# Shaping an antibody against a Gp49-like protein from Blautia

The surface this antibody covers centres on a β-strand of aromatic and charged side chains, bordered by acidic helical patches and a basic loop. It belongs to the phage-derived Gp49-like protein (DUF891) of Blautia, and the sequence here may be just one domain. All structures and binding effects below were computed, not measured.

Target: MKVHSYFSETGRDLIMEYIDSLTEDERIDALSVLECIEKDEFEEIFFKRWEKKIYEVYFRKHNRIFYVTVDKENIYLLHACRKQKNQTEKRIKIL

Starting antibody Fv: VH: EVQLVQSGAEVKKPGASVKVSCKASGYTSTLKYAYWVRQAPGQGLEWIGEIFTGDDPPNFNEKFKSRATLTVDTSTSTAYLELSSLRSEDTAVYYCARYSAGTYWGQGTLVTVSS VL: DIQMTQSPSSLSASVGDRVTITCKASQNIYYNLAWFQQKPGKAPKGLIYSADTLDSGVPSRFSGSGSGTDFTLTISSLQPEDFATYYCQQQYDDPWTFGQGTKVEIK

Modelled complex:
Amino acid sequence: MKVHSYFSETGRDLIMEYIDSLTEDERIDALSVLECIEKDEFEEIFFKRWEKKIYEVYFRKHNRIFYVTVDKENIYLLHACRKQKNQTEKRIKIL
Amino acid sequence: EVQLVQSGAEVKKPGASVKVSCKASGYTSTLKYAYWVRQAPGQGLEWIGEIFTGDDPPNFNEKFKSRATLTVDTSTSTAYLELSSLRSEDTAVYYCARYSAGTYWGQGTLVTVSS
Amino acid sequence: DIQMTQSPSSLSASVGDRVTITCKASQNIYYNLAWFQQKPGKAPKGLIYSADTLDSGVPSRFSGSGSGTDFTLTISSLQPEDFATYYCQQQYDDPWTFGQGTKVEIK
């Protein structure tokens, strides 16, 4: 699986900025999840499905990475955040 | 291939505690998430609670929250369910399960609570 | 808690029949539904996850459909090994509740 990050208009990797803001233990877990996705090791990760192509992966129960599948070989990361009740549905609608 | 192997059957008296283990094995498998289900004889399935690895606290079905403890030993890839203050209605087969891309189930652990 | 209601509670069918089991959730669970098969004295076995995706090693005669609150498990041509009890489970919000089960029996 090829994993494509989400970049700002100025070229900043917004997904990695979020990950870099985490504690060392949380960051290791986040990078491990992304590595599992890259290696097609989905049995190693916990996820939910919001739409036909929109998924959410978890690390540390409270941290989320949303992504979209474009095809069988490509995933585009959309957003990363902490879980906030009632915010997930609003974020899916914006996406 | 991920396998979940549970500890053997237990016979307990009312008021006692039981601790059931669930060991994960398989290629590159680190047990990051597990949940527990029970099934009383002739009955349906009842979700007990879940645990993620790390500092996050487990979540419980409210019915069990006061009596259940969930832990994970990451060095051995083993999850544990401890249920205290056992009653006869706690007689059931206890299963561990892992959700990821599909669901993997342990073979079950029969816990019998009788005088 | 999200309540899951299966229909029917039991059914009788012959080998080769098309079998359809439904599951209704008391609230929107999006695609977060799993189907399990259980034979007497055995642990449940995963069949379908994310409403419509087959678990590894599950025969293609099993299929899942639906989203939101209404979900369906279909067995396109029933085989002798398919006589079992089937459960749906919502995997959206704690506690991850199950339907009451559907027993598929030989006619």

HC and LC mark the antibody's heavy and light chains, numbered sequentially along each chain. Residues without a prefix are the target's.

## Variant 1: HC Y33P/S100G

HC Y33 in CDR-H1 lay against F46, while HC S100 in CDR-H3 hydrogen-bonded to the E43 backbone. Compared with the starting design, this variant showed a predicted gain in affinity.

Proline still touched F46, but glycine made no lasting contact, and HC R98 released E43 and E44. Meanwhile HC L31 settled against D29, S32 and V33. The smaller side chains may have let CDR-H1 reach that helix. Both substitutions were carried forward.

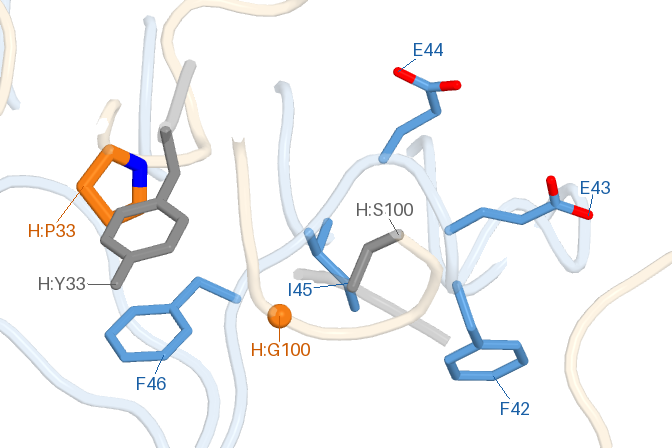
HC Y33P/S100G beside target residues F42 to F46, with old side chains gray, new ones orange and the target's blue. Only one of the repeated predictions is pictured each time, with dashes for its possible hydrogen bonds; the text follows the consensus of the predictions, so the two can differ.

## Variant 2: HC N59W/A101H

HC N59 in CDR-H2 hydrogen-bonded to K61, and HC A101 in CDR-H3 now had no consistent partner. Adding these substitutions was expected to weaken binding.

Histidine reached F42, E43 and F47. Tryptophan leaned on K61, but the hydrogen bonds to that lysine from HC positions 57 and 59 disappeared. The added bulk apparently did not pay for them, and the pair was dropped.

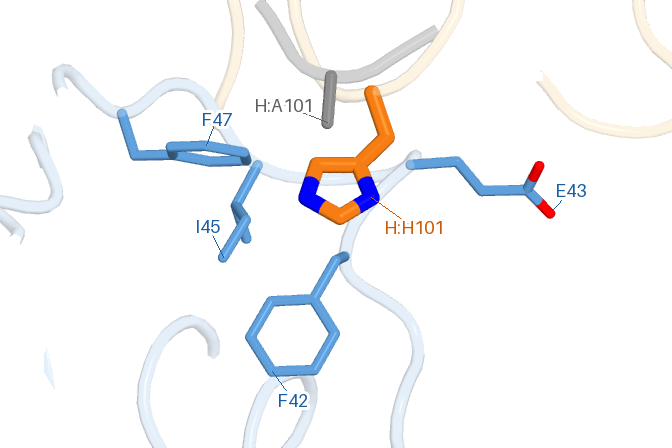
HC A101H with F42, E43, I45 and F47.

## Variant 3: LC Y30F/D52P

LC Y30 in CDR-L1 touched W50 and hydrogen-bonded to E89, and LC D52 in CDR-L2 formed a salt bridge with R49. Relative to the best design so far, the pair weakened the modelled association.

Phenylalanine kept the W50 contact but had no hydroxyl for E89, and uncharged proline only grazed R49. Either polar loss could explain the result. Neither substitution was kept.

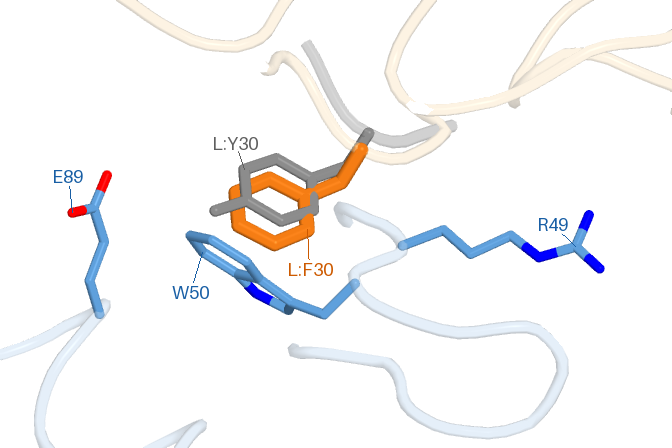
LC Y30F with R49, W50 and E89.

## Variant 4: HC P58W, LC S50Q

HC P58 in CDR-H2 brushed K61, and the backbone of LC S50 in CDR-L2 hydrogen-bonded to R49. The binder carrying both substitutions showed essentially no change in predicted affinity.

Tryptophan found no stable partner. Glutamine lay against F47 and bonded to its backbone, while LC Y31 slipped off W50 and E51. Gains and losses may have cancelled, and the best design so far stood.

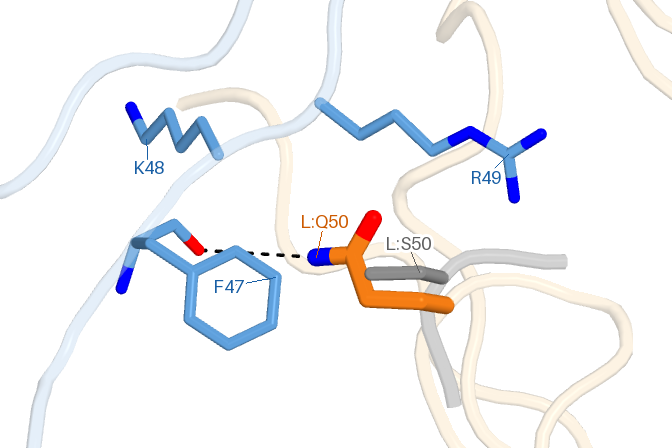
LC S50Q with F47, K48 and R49.

## Variant 5: HC F52M/T53V

In CDR-H2, HC F52 rested against F46, R60 and K61, while HC T53 skimmed R60. Adding this pair was predicted to tighten binding.

Both new residues only grazed R60. HC A101 gained contact with E43, but HC P57 and HC N59 lost their hydrogen bonds to K61. These contacts do not explain the improvement. Both substitutions were carried forward.

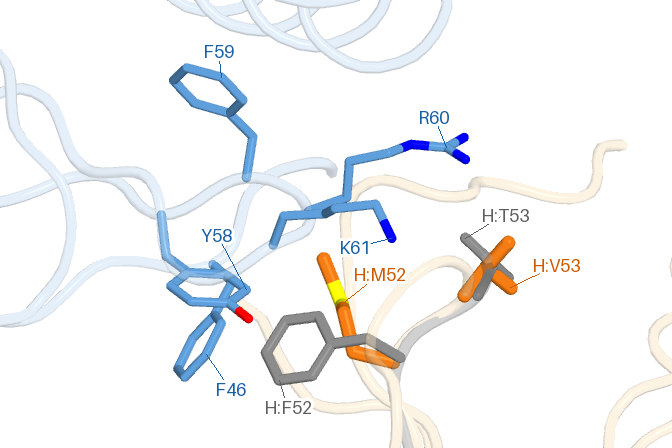
HC F52M/T53V with F46 and Y58 to K61.

## Variant 6: LC Y31Q/N32Y/D52Q/Y92L

LC Y31 lay along R49 to K52, pairing backbones with R49. LC N32 bonded to the R49 backbone and LC D52 to its charged side chain. LC Y92 in CDR-L3 held K48 and W50. Together, the substitutions greatly weakened the computed association.

The variant could not be placed reliably and was discarded. Disturbing so much of the light chain's hold on the strand was probably too costly.

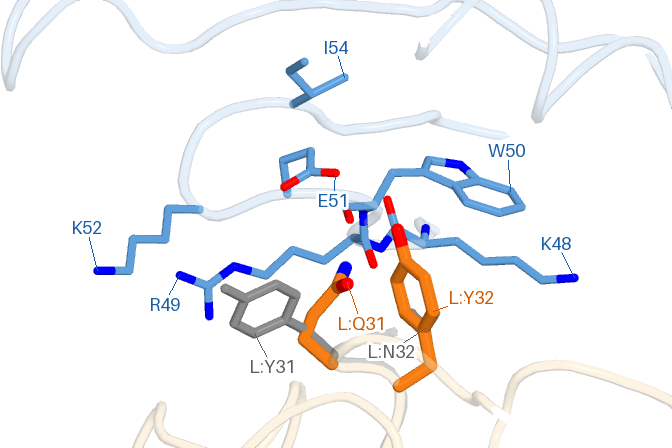
LC Y31Q/N32Y, laid onto the earlier design's pose, with K48 to K52.

## Variant 7: HC P33Y/M52F/V53T/D55G

HC P33 touched F46, HC M52 and HC V53 skimmed R60, and HC D55 rested against K61. Compared with the best design so far, this variant, which restored three starting residues, lost predicted affinity.

Glycine lost touch with the target. CDR-H2 gained hydrogen bonds to R60 and K61, but HC L31 left the helix. That fitted the idea that a bulky HC position 33 keeps CDR-H1 away, although losing an acid near a basic loop may also have hurt. The set was dropped.

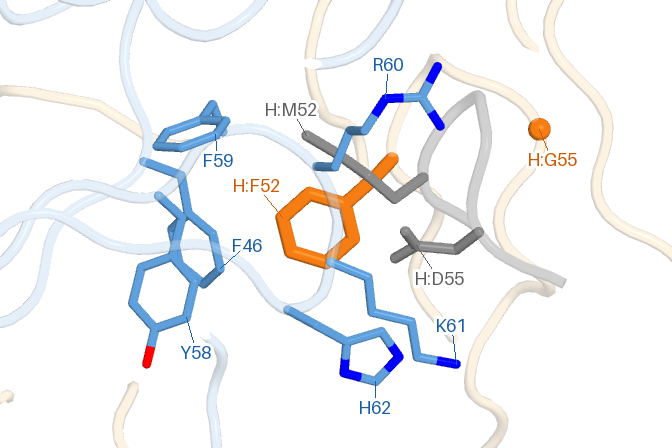
HC M52F/D55G with F46 and Y58 to H62.

## Variant 8: HC L31I, LC Y31E

HC L31 sat against D29, S32 and V33, and LC Y31 covered R49 to K52. Adding these substitutions was expected to make binding much weaker.

No dependable pose emerged, and neither was kept. Isoleucine is a modest change from leucine, so the likelier cause was replacing a broad aromatic ring with an acid near E51.

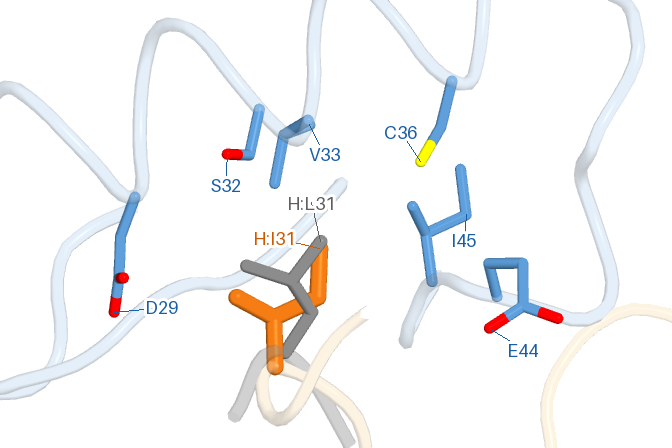
HC L31I with D29, S32, V33 and C36.

## Variant 9: HC L31W/A101I, LC Y31F/N32D

HC L31 touched the helix, HC A101 met E43 and F47, and LC Y31 and LC N32 both bonded to the R49 backbone. The combination sharply weakened the modelled association.

Tryptophan extended to E44 and I45, and isoleucine to F42. Phenylalanine still covered R49 to E51, but both bonds to the R49 backbone vanished, and LC Y30 and LC Y92 left W50. Extra heavy-chain contact seemingly could not offset a loosened light chain. The variant was set aside.

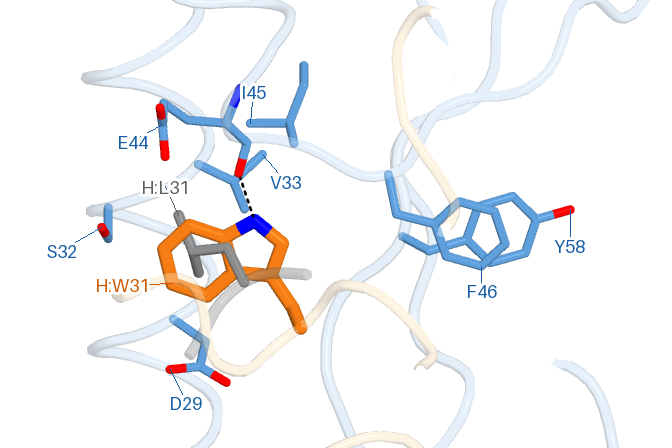
HC L31W with D29, S32, V33, E44 and I45.

## Variant 10: HC P33Y, LC Y31N/D52Q/Y92Q

HC P33 contacted F46, while LC Y31, LC D52 and LC Y92 shared the stretch from K48 to K52. The binder with these substitutions showed a large predicted loss of affinity.

Its position on the target was too uncertain to read contacts from. Small amides probably could not replace the rings around W50 or the charge facing R49. Nothing was carried forward.

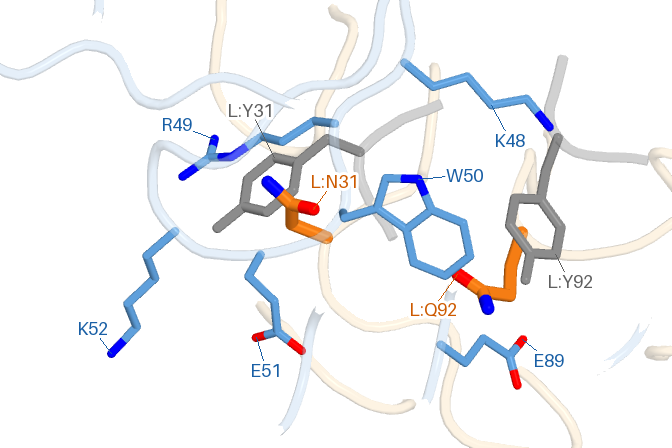
LC Y31N/Y92Q with K48 to K52 and E89.

## Variant 11: HC G100Y/A101V, LC Y30H/Y31N

HC G100 brushed I45, HC A101 touched E43 and F47, LC Y30 linked W50 and E89, and LC Y31 spanned R49 to K52. Adding this set was expected to weaken binding greatly.

The new tyrosine only grazed E44, and valine lost F47. Histidine moved onto R49 to E51, giving up E89, while asparagine reached only R49. With LC N32, LC Y49 and LC S50 also losing contacts, the light chain appeared to have shifted. The set was rejected.

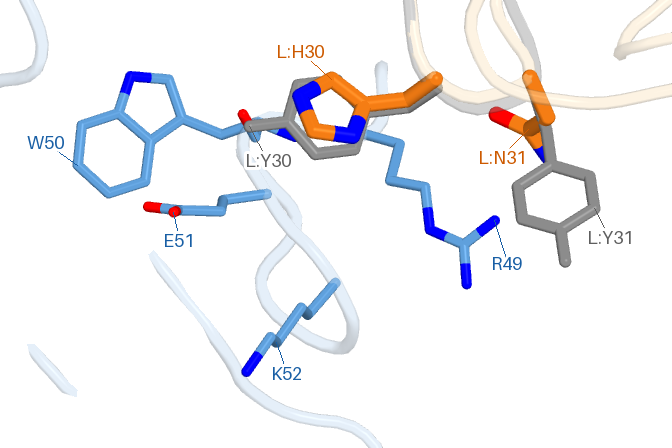
LC Y30H/Y31N with R49 to K52, the old binder laid onto the new pose.

## Variant 12: HC T30N/V53P, LC Y49M/Y92K

HC T30 and HC V53 sat at the fringe, near D29 and R60. The framework residue LC Y49 touched F47, and LC Y92 met W50 and bonded through its backbone to K48. Relative to the best design so far, the substitutions strengthened the predicted association.

The heavy-chain positions stayed peripheral, and methionine kept the F47 contact. Lysine preserved tyrosine's contacts and added a salt bridge to E89. Its long chain and charged tip suit a ring next to an acid, making it a plausible, though unisolated, source of the gain. All four were carried forward.

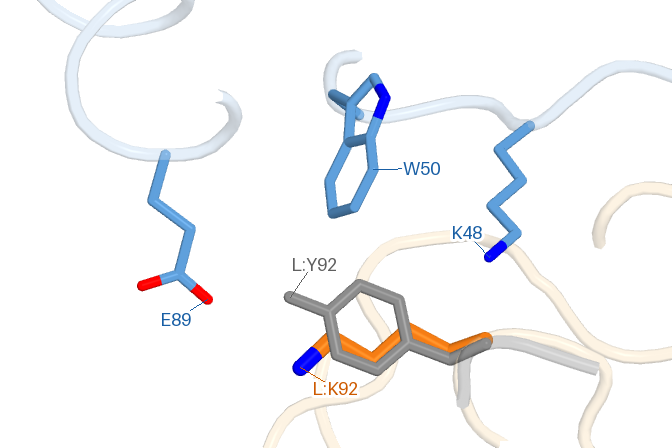
LC Y92K with K48, W50 and E89.

## Variant 13: HC D56F/Y99S

HC D56 in CDR-H2 bonded to the K61 backbone, and HC Y99 in CDR-H3 lay against F46 while bonding to the F47 backbone. The variant showed a loss of computed affinity.

Phenylalanine merely brushed H62, and serine scarcely reached F46. HC D55 lost its salt bridge to K61, and LC D55 came close to the like-charged E43. Any of these could have contributed, and the pair was dropped.

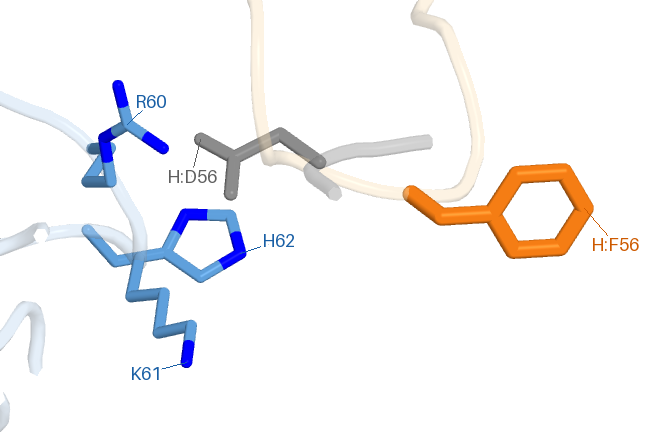
HC D56F with R60, K61 and H62.

## Variant 14: LC N32M/K92R

LC N32 touched K48 and bonded to the R49 backbone, while LC K92 engaged K48, W50 and E89. Adding the pair was predicted to leave binding about the same.

Arginine kept only the E89 salt bridge, but methionine spread across K48, R49 and W50, perhaps compensating. Neither was adopted.

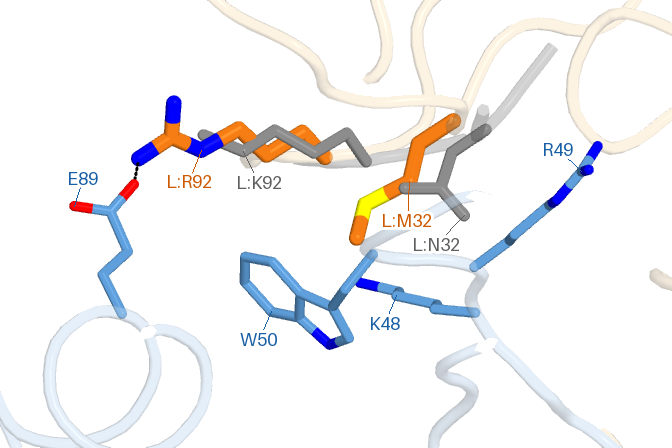
LC N32M/K92R with K48 to W50 and E89.

## Variant 15: HC Y99V, LC N32T

HC Y99 covered F46 and bonded to the F47 backbone, and LC N32 bonded to that of R49. The substitutions did not appreciably alter the modelled association.

Both hydrogen bonds disappeared, but valine still touched F46, and the LC Q91 backbone gained a bond to K48. Hydrophobic contact may matter more than the hydroxyl at HC position 99. The best design so far was retained.

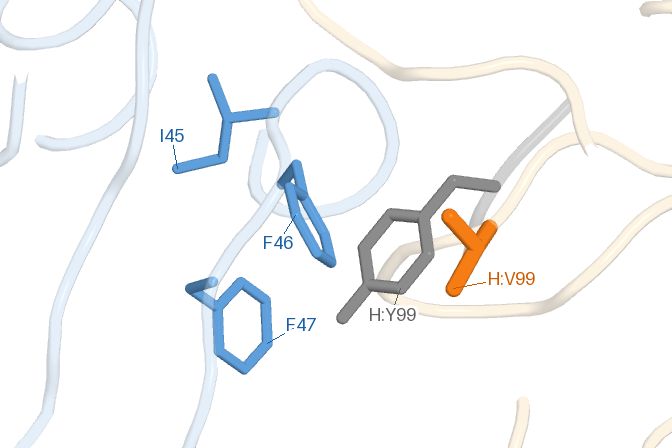
HC Y99V with I45, F46 and F47.

## Variant 16: HC P33Y, LC K92F

HC P33 rested on F46, and LC K92 contacted K48, W50 and E89. Compared with the best design so far, this variant lost predicted affinity.

Phenylalanine kept K48 and W50 but could not form the salt bridge. Tyrosine touched F46, yet neighbouring HC K32 lost E43 and E44. Either loss could account for the decline, and neither substitution was kept.

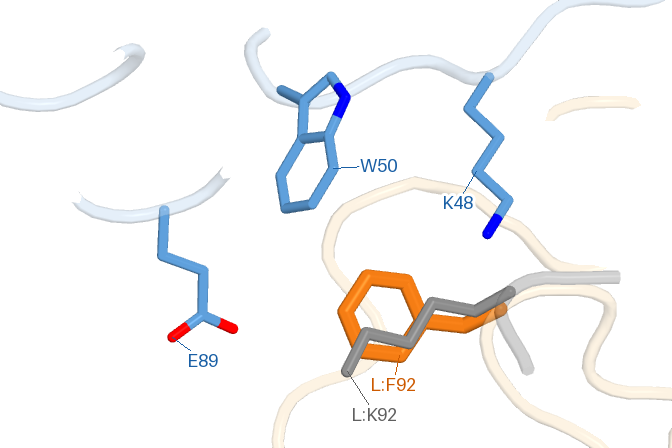
LC K92F with K48, W50 and E89.

## The resulting design

The best design overall was variant 12, carrying HC T30N/Y33P/F52M/T53P/S100G and LC Y49M/Y92K. Its predicted binding was far better than the start's, with moderate confidence in the interface.

Final antibody Fv: VH: EVQLVQSGAEVKKPGASVKVSCKASGYTSNLKPAYWVRQAPGQGLEWIGEIMPGDDPPNFNEKFKSRATLTVDTSTSTAYLELSSLRSEDTAVYYCARYGAGTYWGQGTLVTVSS VL: DIQMTQSPSSLSASVGDRVTITCKASQNIYYNLAWFQQKPGKAPKGLIMSADTLDSGVPSRFSGSGSGTDFTLTISSLQPEDFATYYCQQQKDDPWTFGQGTKVEIK

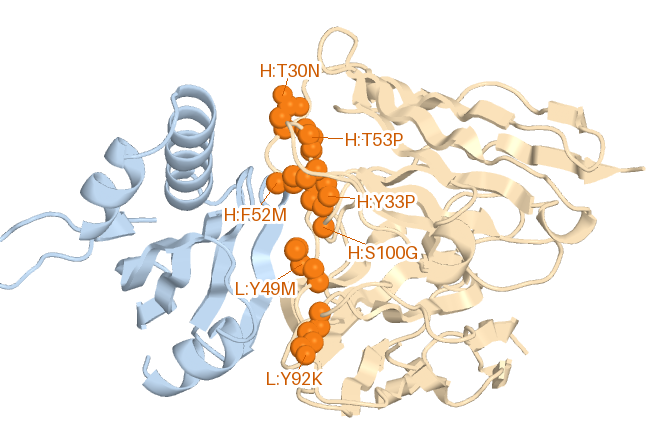
The final complex, with the target pale blue, the binder pale orange and side chains that differ from the start as orange spheres.

## What this target wants

The predictions favor a close hold on the strand from F46 to E51. Tyrosine at LC 31 looks central: every variant replacing it fared far worse, even with phenylalanine, though it never changed alone. Around it, they favor tyrosine at LC 30 for W50 and E89, an acid at LC 52 for R49, and lysine or possibly arginine at LC 92 for E89. LC positions 32 and 50 appear more forgiving.

F46 is best served by nonpolar neighbours: proline at HC 33, tyrosine or valine at HC 99, and LC W96. At the edges, the models favor leucine at HC 31 against the helix, lysine at HC 32 beside E43 and E44, and acids at HC 55 and 56 by K61.

They argue against restoring tyrosine at HC 33, stripping polar partners from R49 and E89, or adding bulk to the heavy chain at the expense of the light chain's fit along the strand.